A tryptophan, the only one in the site, stood out among strand residues and a neighbouring loop bearing two arginines on the target, a bacterial head-tail adaptor protein. The binder was a nanobody. All structures and binding outcomes here were computed, and none was measured.

Target sequence: MLRSGDLNKLIDIQAQTKASDSMGGFTTTWTTLAANVAAAIWDATSNERNQANATTLIITHRVRIRYRSIFRSAWRLKFGNRYFSIVSVVNPGEKNEYLDLFCKEAA

Starting nanobody: QVQLVESGGGLVQPGGSLRLSCAASGFTISGYEVGWYRQAPGKQRELVARFLGDDSPYYADSVKGRFTISGDNAKNTVYLQMNSLKPEDTAVYYCNALVDDEDDPGVLEAYWGQGTQVTVSS

This is the structural model for those sequences.
Amino acid sequence: MLRSGDLNKLIDIQAQTKASDSMGGFTTTWTTLAANVAAAIWDATSNERNQANATTLIITHRVRIRYRSIFRSAWRLKFGNRYFSIVSVVNPGEKNEYLDLFCKEAA
Amino acid sequence: QVQLVESGGGLVQPGGSLRLSCAASGFTISGYEVGWYRQAPGKQRELVARFLGDDSPYYADSVKGRFTISGDNAKNTVYLQMNSLKPEDTAVYYCNALVDDEDDPGVLEAYWGQGTQVTVSS
Repeated sequence: MLRSGDLNKLIDIQAQTKASDSMGGFTTTWTTLAANVAAAIWDATSNERNQANATTLIITHRVRIRYRSIFRSAWRLKFGNRYFSIVSVVNPGEKNEYLDLFCKEAA
Repeated sequence: QVQLVESGGGLVQPGGSLRLSCAASGFTISGYEVGWYRQAPGKQRELVARFLGDDSPYYADSVKGRFTISGDNAKNTVYLQMNSLKPEDTAVYYCNALVDDEDDPGVLEAYWGQGTQVTVSS
């Protein structure tokens, strides 16, 4: 069981979705899949930033949430008015206890 | 062609129960994310519950402990069991499916049913 003191931020998990408009085209929106998900949020370490920069990927934050068997890297996180795109999803030690989400915050 | 048809809405007294059904065609629900949203008059549509494959479903705080989402793969149908209904639950309830978009990997196409009215009044 997750300890409450470890996950002390609330985030929303969102997926990008298309819906038909009345003109035969599509509008794209973000649909909330889960709201007020408990999370821990840390700045990316120097090692995480250095590895990402070597591949032209940018990582600004690591976000930890309770394990979910389905989490797609195309989803994003909303933290208040801040948005995080997912660079990678890691299940530490394959223990199914937590997911670590390595993220880039939108500018 | 993805289609979603809701049923099971109606008029019920406070404390009552209803079970909503969403019959799906054009995809298999075990491979997709299906959920329920609701919209009261003059308010924004809000997420109620989502069934994410075999994971624990998400529930909005306002319905936790009262509503249960479940699926029946043989009937390709998702259900929302609503117990201990309150007047605040009065809304049109919409079924939603998120389907992988063939043209844009990483983007989902959203399909909505036409909705079913739930009215809870004393």

Numbering runs sequentially along each chain and follows no antibody scheme. In the starting design, the first baseline, the binder's CDR3 lay along the target strand from Q16 to K18 and reached target R72. Its CDR1 touched the tryptophan, target W75, while CDR2 and the framework covered target T32 to A35.

For predicted binding, L52F+E109Y was beneficial. In CDR2, L52 had only grazed target R68 and I70, whereas F52 packed against target L33, R68 and W75. In CDR3, E109 had skimmed target K18 and F26, and Y109 settled onto both and onto A19. Both rings plausibly covered more nonpolar surface, although the credit could not be divided. Binder D104 lost its salt bridge to target K18, but this mutant became the baseline.

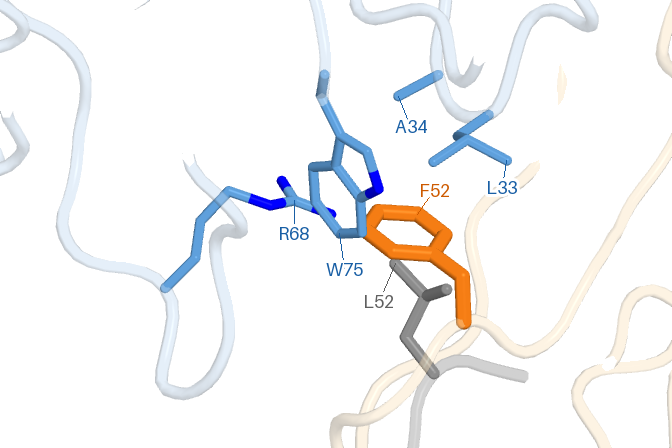
L52F, with the old side chain in gray, the new one in orange, and target L33, A34, R68 and W75 in blue. These views use one predicted model apiece and draw its polar contacts as dashes; the text goes by what most predictions agree on, which may be fewer bonds.

G53W+L108W amounted to a severe downgrade in modelled binding and was dropped. G53 in CDR2 had lightly touched target S69 and I70, and L108 in CDR3 had formed backbone hydrogen bonds with target Q16 and K18. The mutant could not be placed reliably on the target, so crowding by either tryptophan remained a guess.

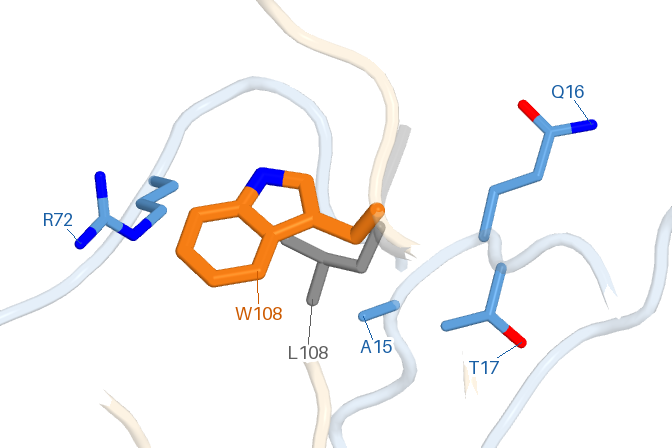
L108W with target A15, Q16, T17 and R72.

The Y58F+D101R mutant's predicted grip was far looser than the baseline's, and it had no dependable pose. Binder Y58 had rested on target A34 and A35, hydrogen bonding to the A35 backbone, and D101 had formed a salt bridge with target K18. Removing the hydroxyl, setting a positive charge beside a lysine, or both could have been responsible.

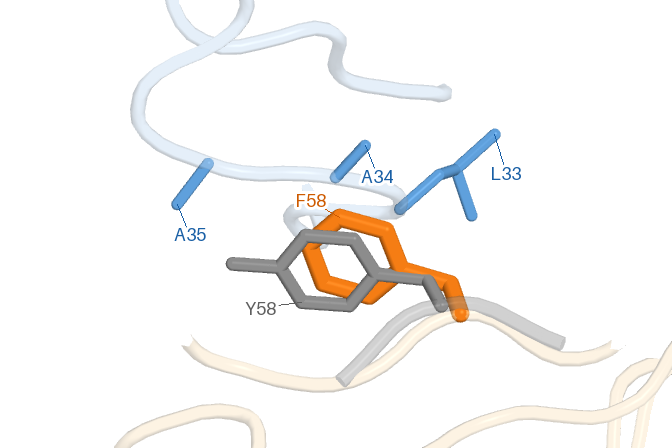
Y58F, laid onto the earlier design's pose, with target L33, A34 and A35.

When L98Y+L108W was introduced, the modelled complex was much weaker. Binder L98 had leaned on target T17, between the residues paired with the L108 backbone, and no trustworthy arrangement emerged with the larger rings. A second failure involving L108W cast suspicion on that edit without isolating it. The baseline stood.

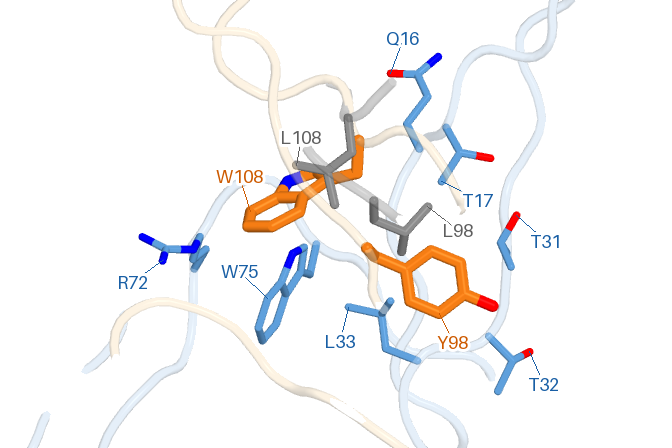
L98Y+L108W with target residues including Q16, T17, L33 and W75.

Introduced into this binder, E33L+A110P improved predicted binding. In CDR1, E33 by then had no stable contact, and the leucine replacing it met the target's own L33, a natural hydrophobic match. P110, lacking an amide hydrogen, only brushed target K18, where A110 had made a backbone hydrogen bond. The pose also shifted: framework Y37 and L47 let go of target T31 and T32, while binder D55 gained a salt bridge to target R68, G106 a backbone hydrogen bond to target W75, and L108 packing on target A15. The gain may have come from this resettling as a whole. Both edits were kept.

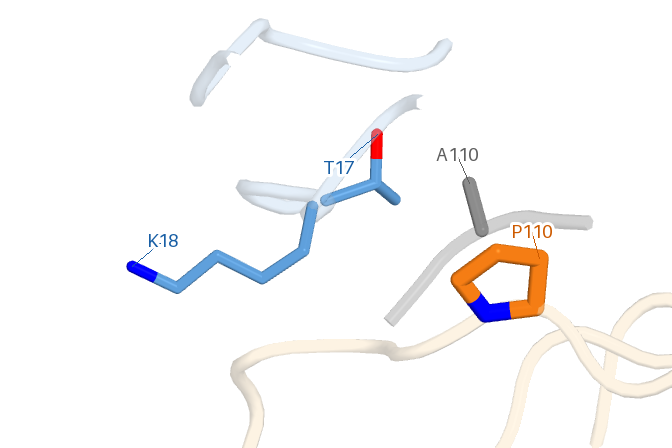
A110P with target T17 and K18.

For computed binding, L98Q+G106H was inconsequential, and it was not retained. Binder position 98 moved its contact from target T31 to T17, and position 106 exchanged its hydrogen bond to target W75 for packing on A74. Binder Y32 also engaged target R72, and D101 lay against target K18, but these additions brought no net benefit.

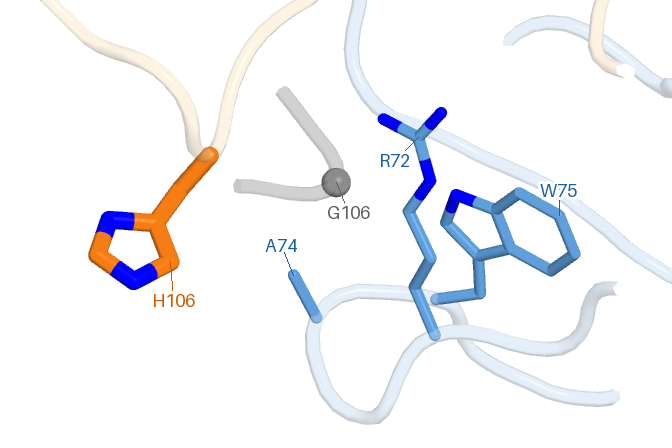
G106H with target R72, A74 and W75.

S56P+E102P counted as an upgrade to predicted binding and entered the baseline. Neither position, in CDR2 and CDR3 respectively, held a lasting target contact before or after, so direct contacts did not explain the result. Binder D101, however, gained packing and a salt bridge with target K18. Proline restricts the backbone, and one or both may have steadied a useful loop shape.

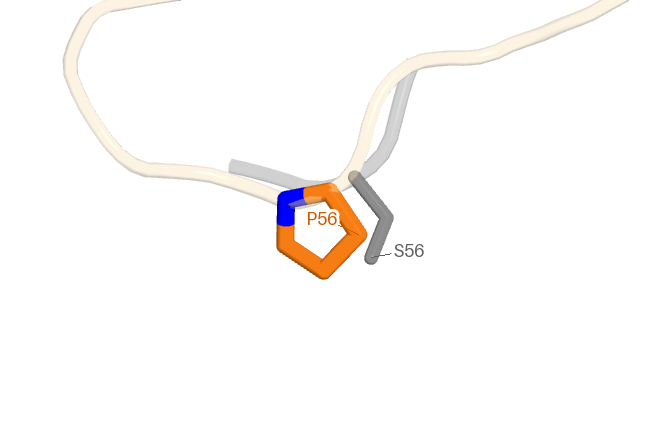
S56P, with no target residue near enough to be drawn.

The G106P+L108T mutant's modelled grip was much looser than before. P106, like the glycine, only skirted target Q16 and A74. T108 preserved the backbone pairing and added hydrogen bonds to target Q16 and T17, but lost the leucine's packing on target A15. Polar bonds may have been a poor substitute for hydrophobic contact, or the proline may have strained CDR3. Neither edit was kept.

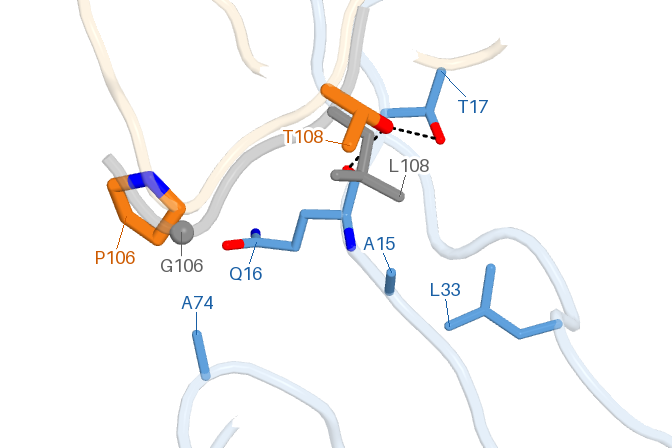
G106P+L108T with target A15, Q16, T17, L33 and A74.

With D100K+Y109W in place, the predicted complex was far weaker. Binder D100 had formed a salt bridge with target R72, which the like-charged K100 hardly touched. W109 still covered target K18 and F26, although binder D101 stopped packing on that lysine. The charge reversal looked the likelier cause, and the baseline was unchanged.

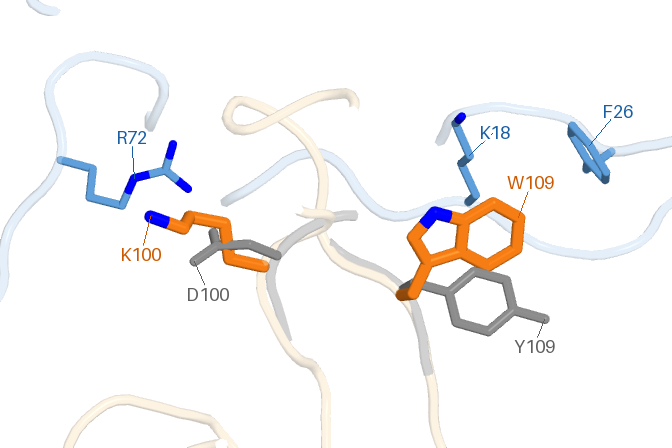
D100K+Y109W with target K18, F26 and R72.

In the same baseline, D100K+Y109D greatly impaired computed binding. The bridge to target R72 vanished again, as did the packing of binder D101. D109 traded the ring's contacts for a salt bridge to target K18, and binder P110 closed on that lysine, but neither rescued the mutant. Two heavy losses with different partners pointed toward D100K.

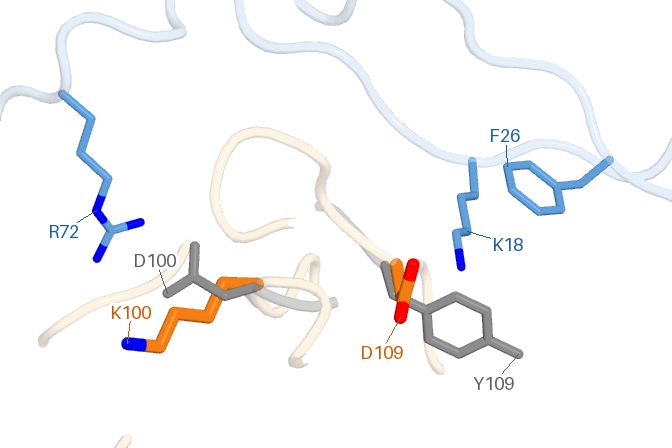
D100K+Y109D with target K18, F26 and R72.

For modelled binding, R50T+L108E was very harmful, and it was discarded. Position 50 in CDR2 lost only a glancing contact with target T32. E108 kept the backbone pairing and the contact with target A15, adding a salt bridge to target R72 and a hydrogen bond to W75, while the backbone of binder G31 also bonded to that arginine. These contacts did not account for the loss. One possibility was the cost of stripping water from a carboxylate in a spot that suited leucine.

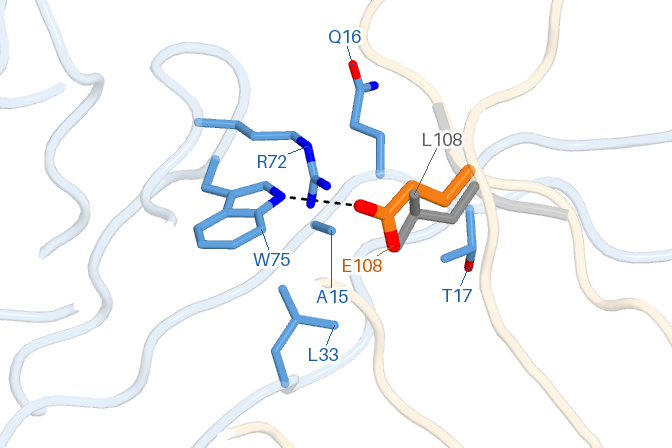
L108E with target A15, Q16, T17, L33, R72 and W75.

Y32F+Y109I proved neutral for predicted binding and was not carried forward. In CDR1, F32 lacked the tyrosine's hydrogen bond to target R72. I109 left target F26 and scarcely reached K18, while binder P110 gained packing on target T17 and D101 lost its packing on target K18. In this combination, at least, the hydroxyl at 32 and the ring at 109 were dispensable.

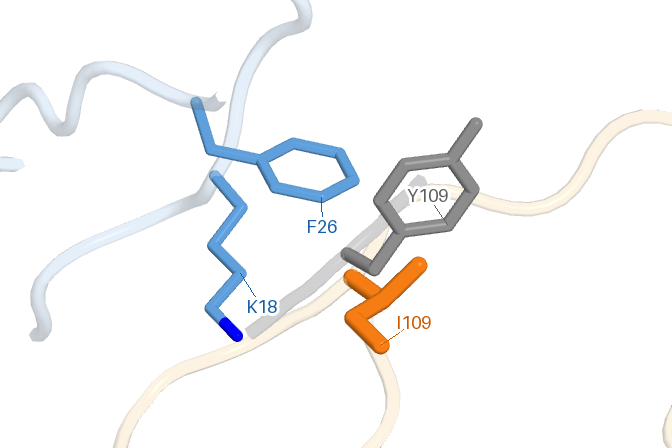
Y109I with target K18 and F26.

The D101G+V107L mutant's computed grip was looser than that of the baseline, which stayed. G101 gave up both the packing and the salt bridge with target K18. Binder V107 had spanned target Q16, T17 and K18, whereas L107 held only Q16, and binder Y109 slipped off target F26. Lost charge pairing, a more flexible loop or a poorer fit could each have loosened CDR3 from the strand.

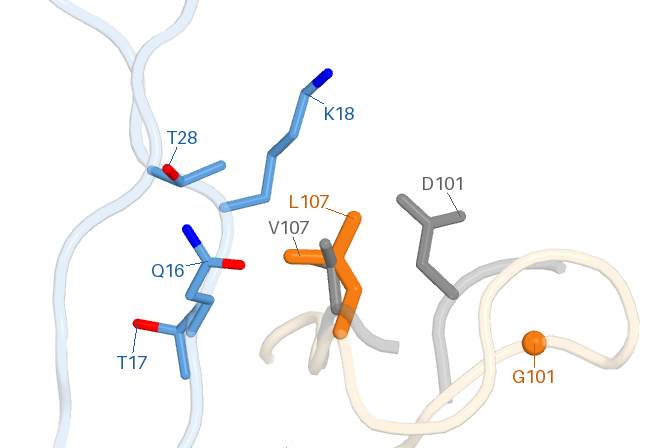
D101G+V107L with target Q16, T17, K18 and T28.

When D100Q+L108P was introduced, the predicted complex was much weaker, with no credible pose. Glutamine removed the charge that had paired with target R72, and proline removed the amide hydrogen that position 108 could donate in its pairing with target Q16 and K18. Either might have unseated CDR3, and both were set aside.

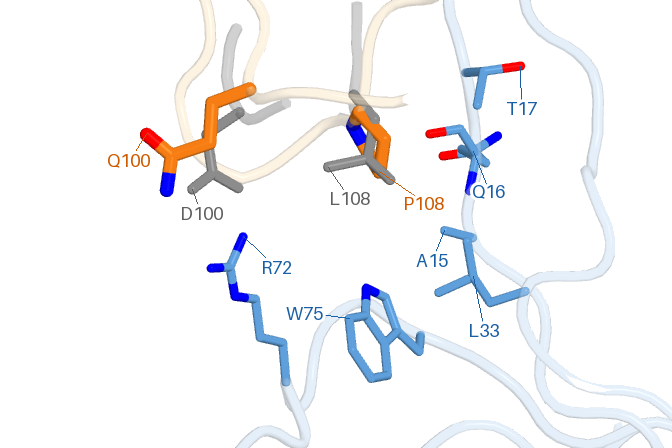
D100Q+L108P with target residues including A15, Q16, T17 and R72.

Placed in this binder, F52L+Y109E impaired modelled binding. With the starting residues restored, L52 held target L33 but lost R68 and W75, and E109 made no consistent contact where the tyrosine had covered target K18 and F26. The aromatic pair thus still mattered after the pose shift, and it remained in the baseline.

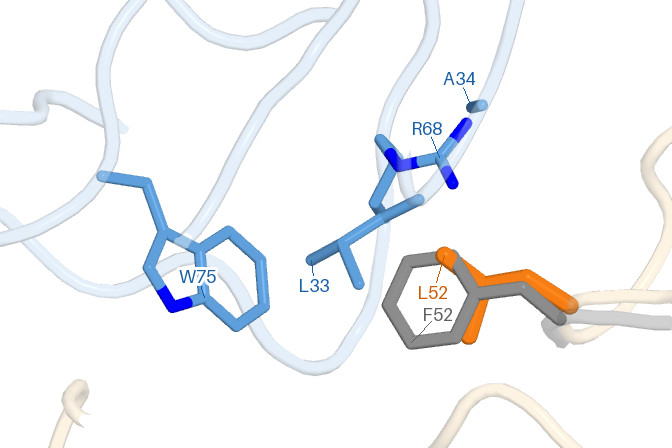
F52L with target L33, A34, R68 and W75.

For predicted binding, L33V+D100V was severely harmful. The shorter V33 only just reached target L33, and V100 lay against target R72 with no charge to pair with it. New contacts from binder F52 to target I70 and from binder V107 to target T28 did not compensate. The mutant was dropped, like the others lacking D100, though shortening the leucine may also have contributed.

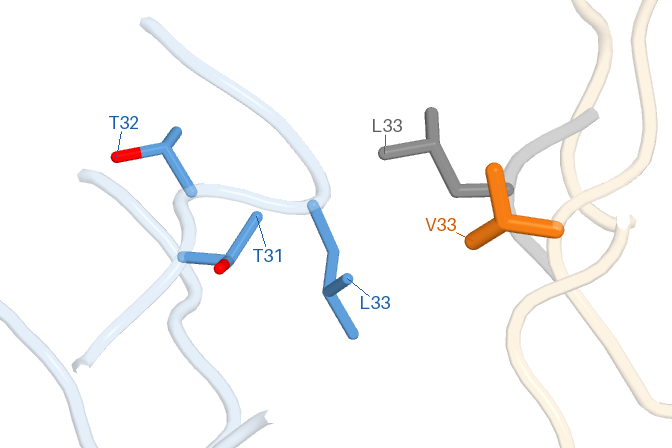
Binder L33V with target T31, T32 and L33.

G31N+G106D was an upgrade to computed binding and became the baseline. In CDR1, N31 packed against target I70, and in CDR3, D106 packed against target A74, where each glycine had made only faint contact. The side chains probably filled gaps along the target loop, and the aspartate formed no salt bridge. H106 had also reached target A74 without a net gain, so that contact alone seemed an incomplete explanation.

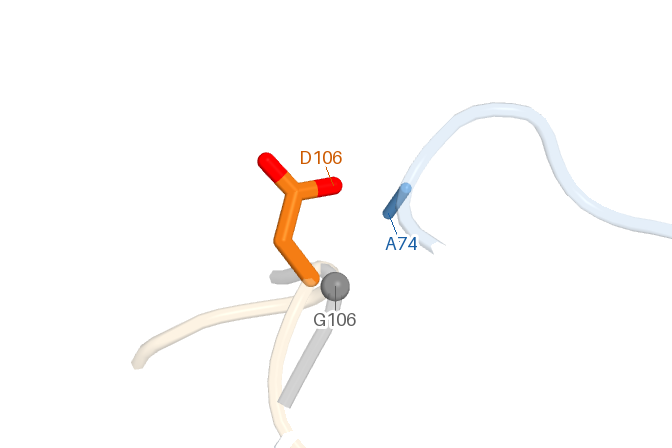
G106D with target A74.

With D101E+L108Y introduced, the modelled complex was far weaker. E101 kept the negative charge yet lost its hold on target K18, suggesting that side-chain length or loop position mattered too. Y108 retained the backbone pairing and target A15 but lost the leucine's contact with target T17. Binder P105 gained a backbone hydrogen bond to target R72 and V107 gained packing on target K18, perhaps as CDR3 adjusted around the ring. The baseline held.

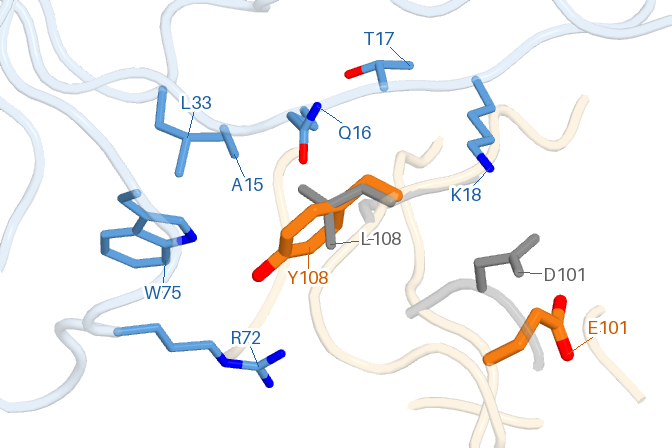
D101E+L108Y with target residues including A15, T17, K18 and R72.

Introduced into that baseline, R50E+Y109G impaired predicted binding and was not kept. E50 lost the arginine's marginal contact with target T31, and G109 left target F26 and merely grazed K18. Binder V107 gained packing on target K18, while L108 came off target T17. Since isoleucine had been tolerated at 109, glycine's flexibility or the charge reversal at 50 may have mattered more than the missing ring.

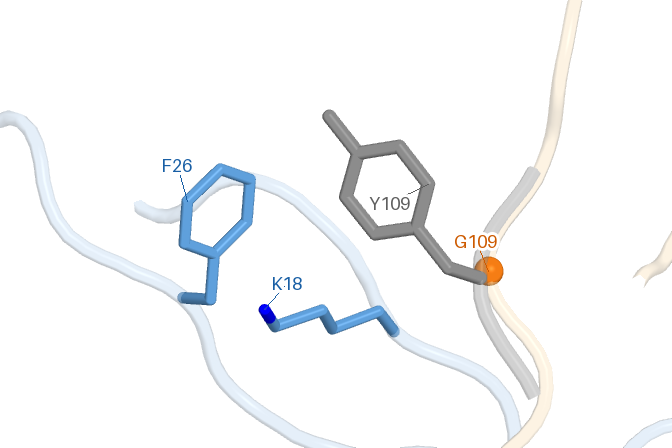
Y109G with target K18 and F26.

The best design overall carried G31N+E33L+L52F+S56P+E102P+G106D+E109Y+A110P. It was predicted to bind far better than the starting nanobody, with a confidently modelled interface.

Final sequence: QVQLVESGGGLVQPGGSLRLSCAASGFTISNYLVGWYRQAPGKQRELVARFFGDDPPYYADSVKGRFTISGDNAKNTVYLQMNSLKPEDTAVYYCNALVDDPDDPDVLYPYWGQGTQVTVSS

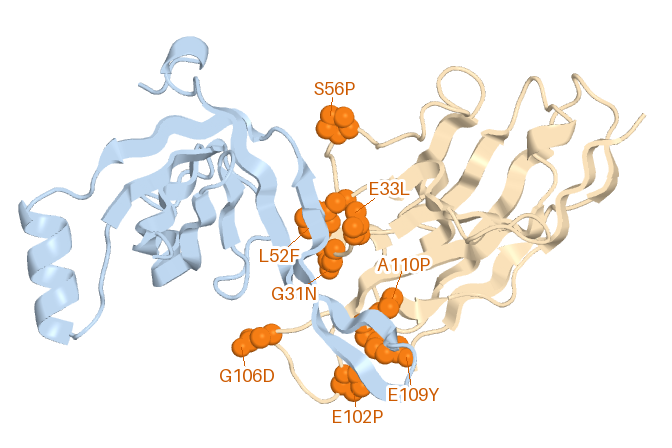
The whole final complex, with the target in pale blue, the binder in pale orange, and side chains that differ from the start as orange spheres.

The predictions favored a CDR3 paired backbone to backbone with target Q16 and K18, with leucine at binder position 108 resting on target A15 and T17. They also favored aspartates at binder 100 and 101, facing target R72 and K18. Every mutant altering 100 or 108 fared far worse, and every one altering 101 lost ground, although edits always came in pairs and none was tested alone.

Around that core, the models preferred hydrophobic cover: leucine at binder 33 on target L33, and phenylalanine at 52 across target L33, I70 and W75. Tyrosine at binder 109 suited target K18 and F26, with isoleucine tolerated in one pairing. Binder L98 and V107 lined the target strand, D55 paired with target R68, and the small polar N31 and D106 met target I70 and A74. Prolines at binder 56, 102 and 110 accompanied predicted gains, while those at 106 and 108 accompanied large losses. The predictions argued against removing or reversing the negative charges opposite target R72 and K18, against aromatic, polar or charged replacements for binder L108, and against treating extra hydrogen bonds as sufficient evidence of a better fit.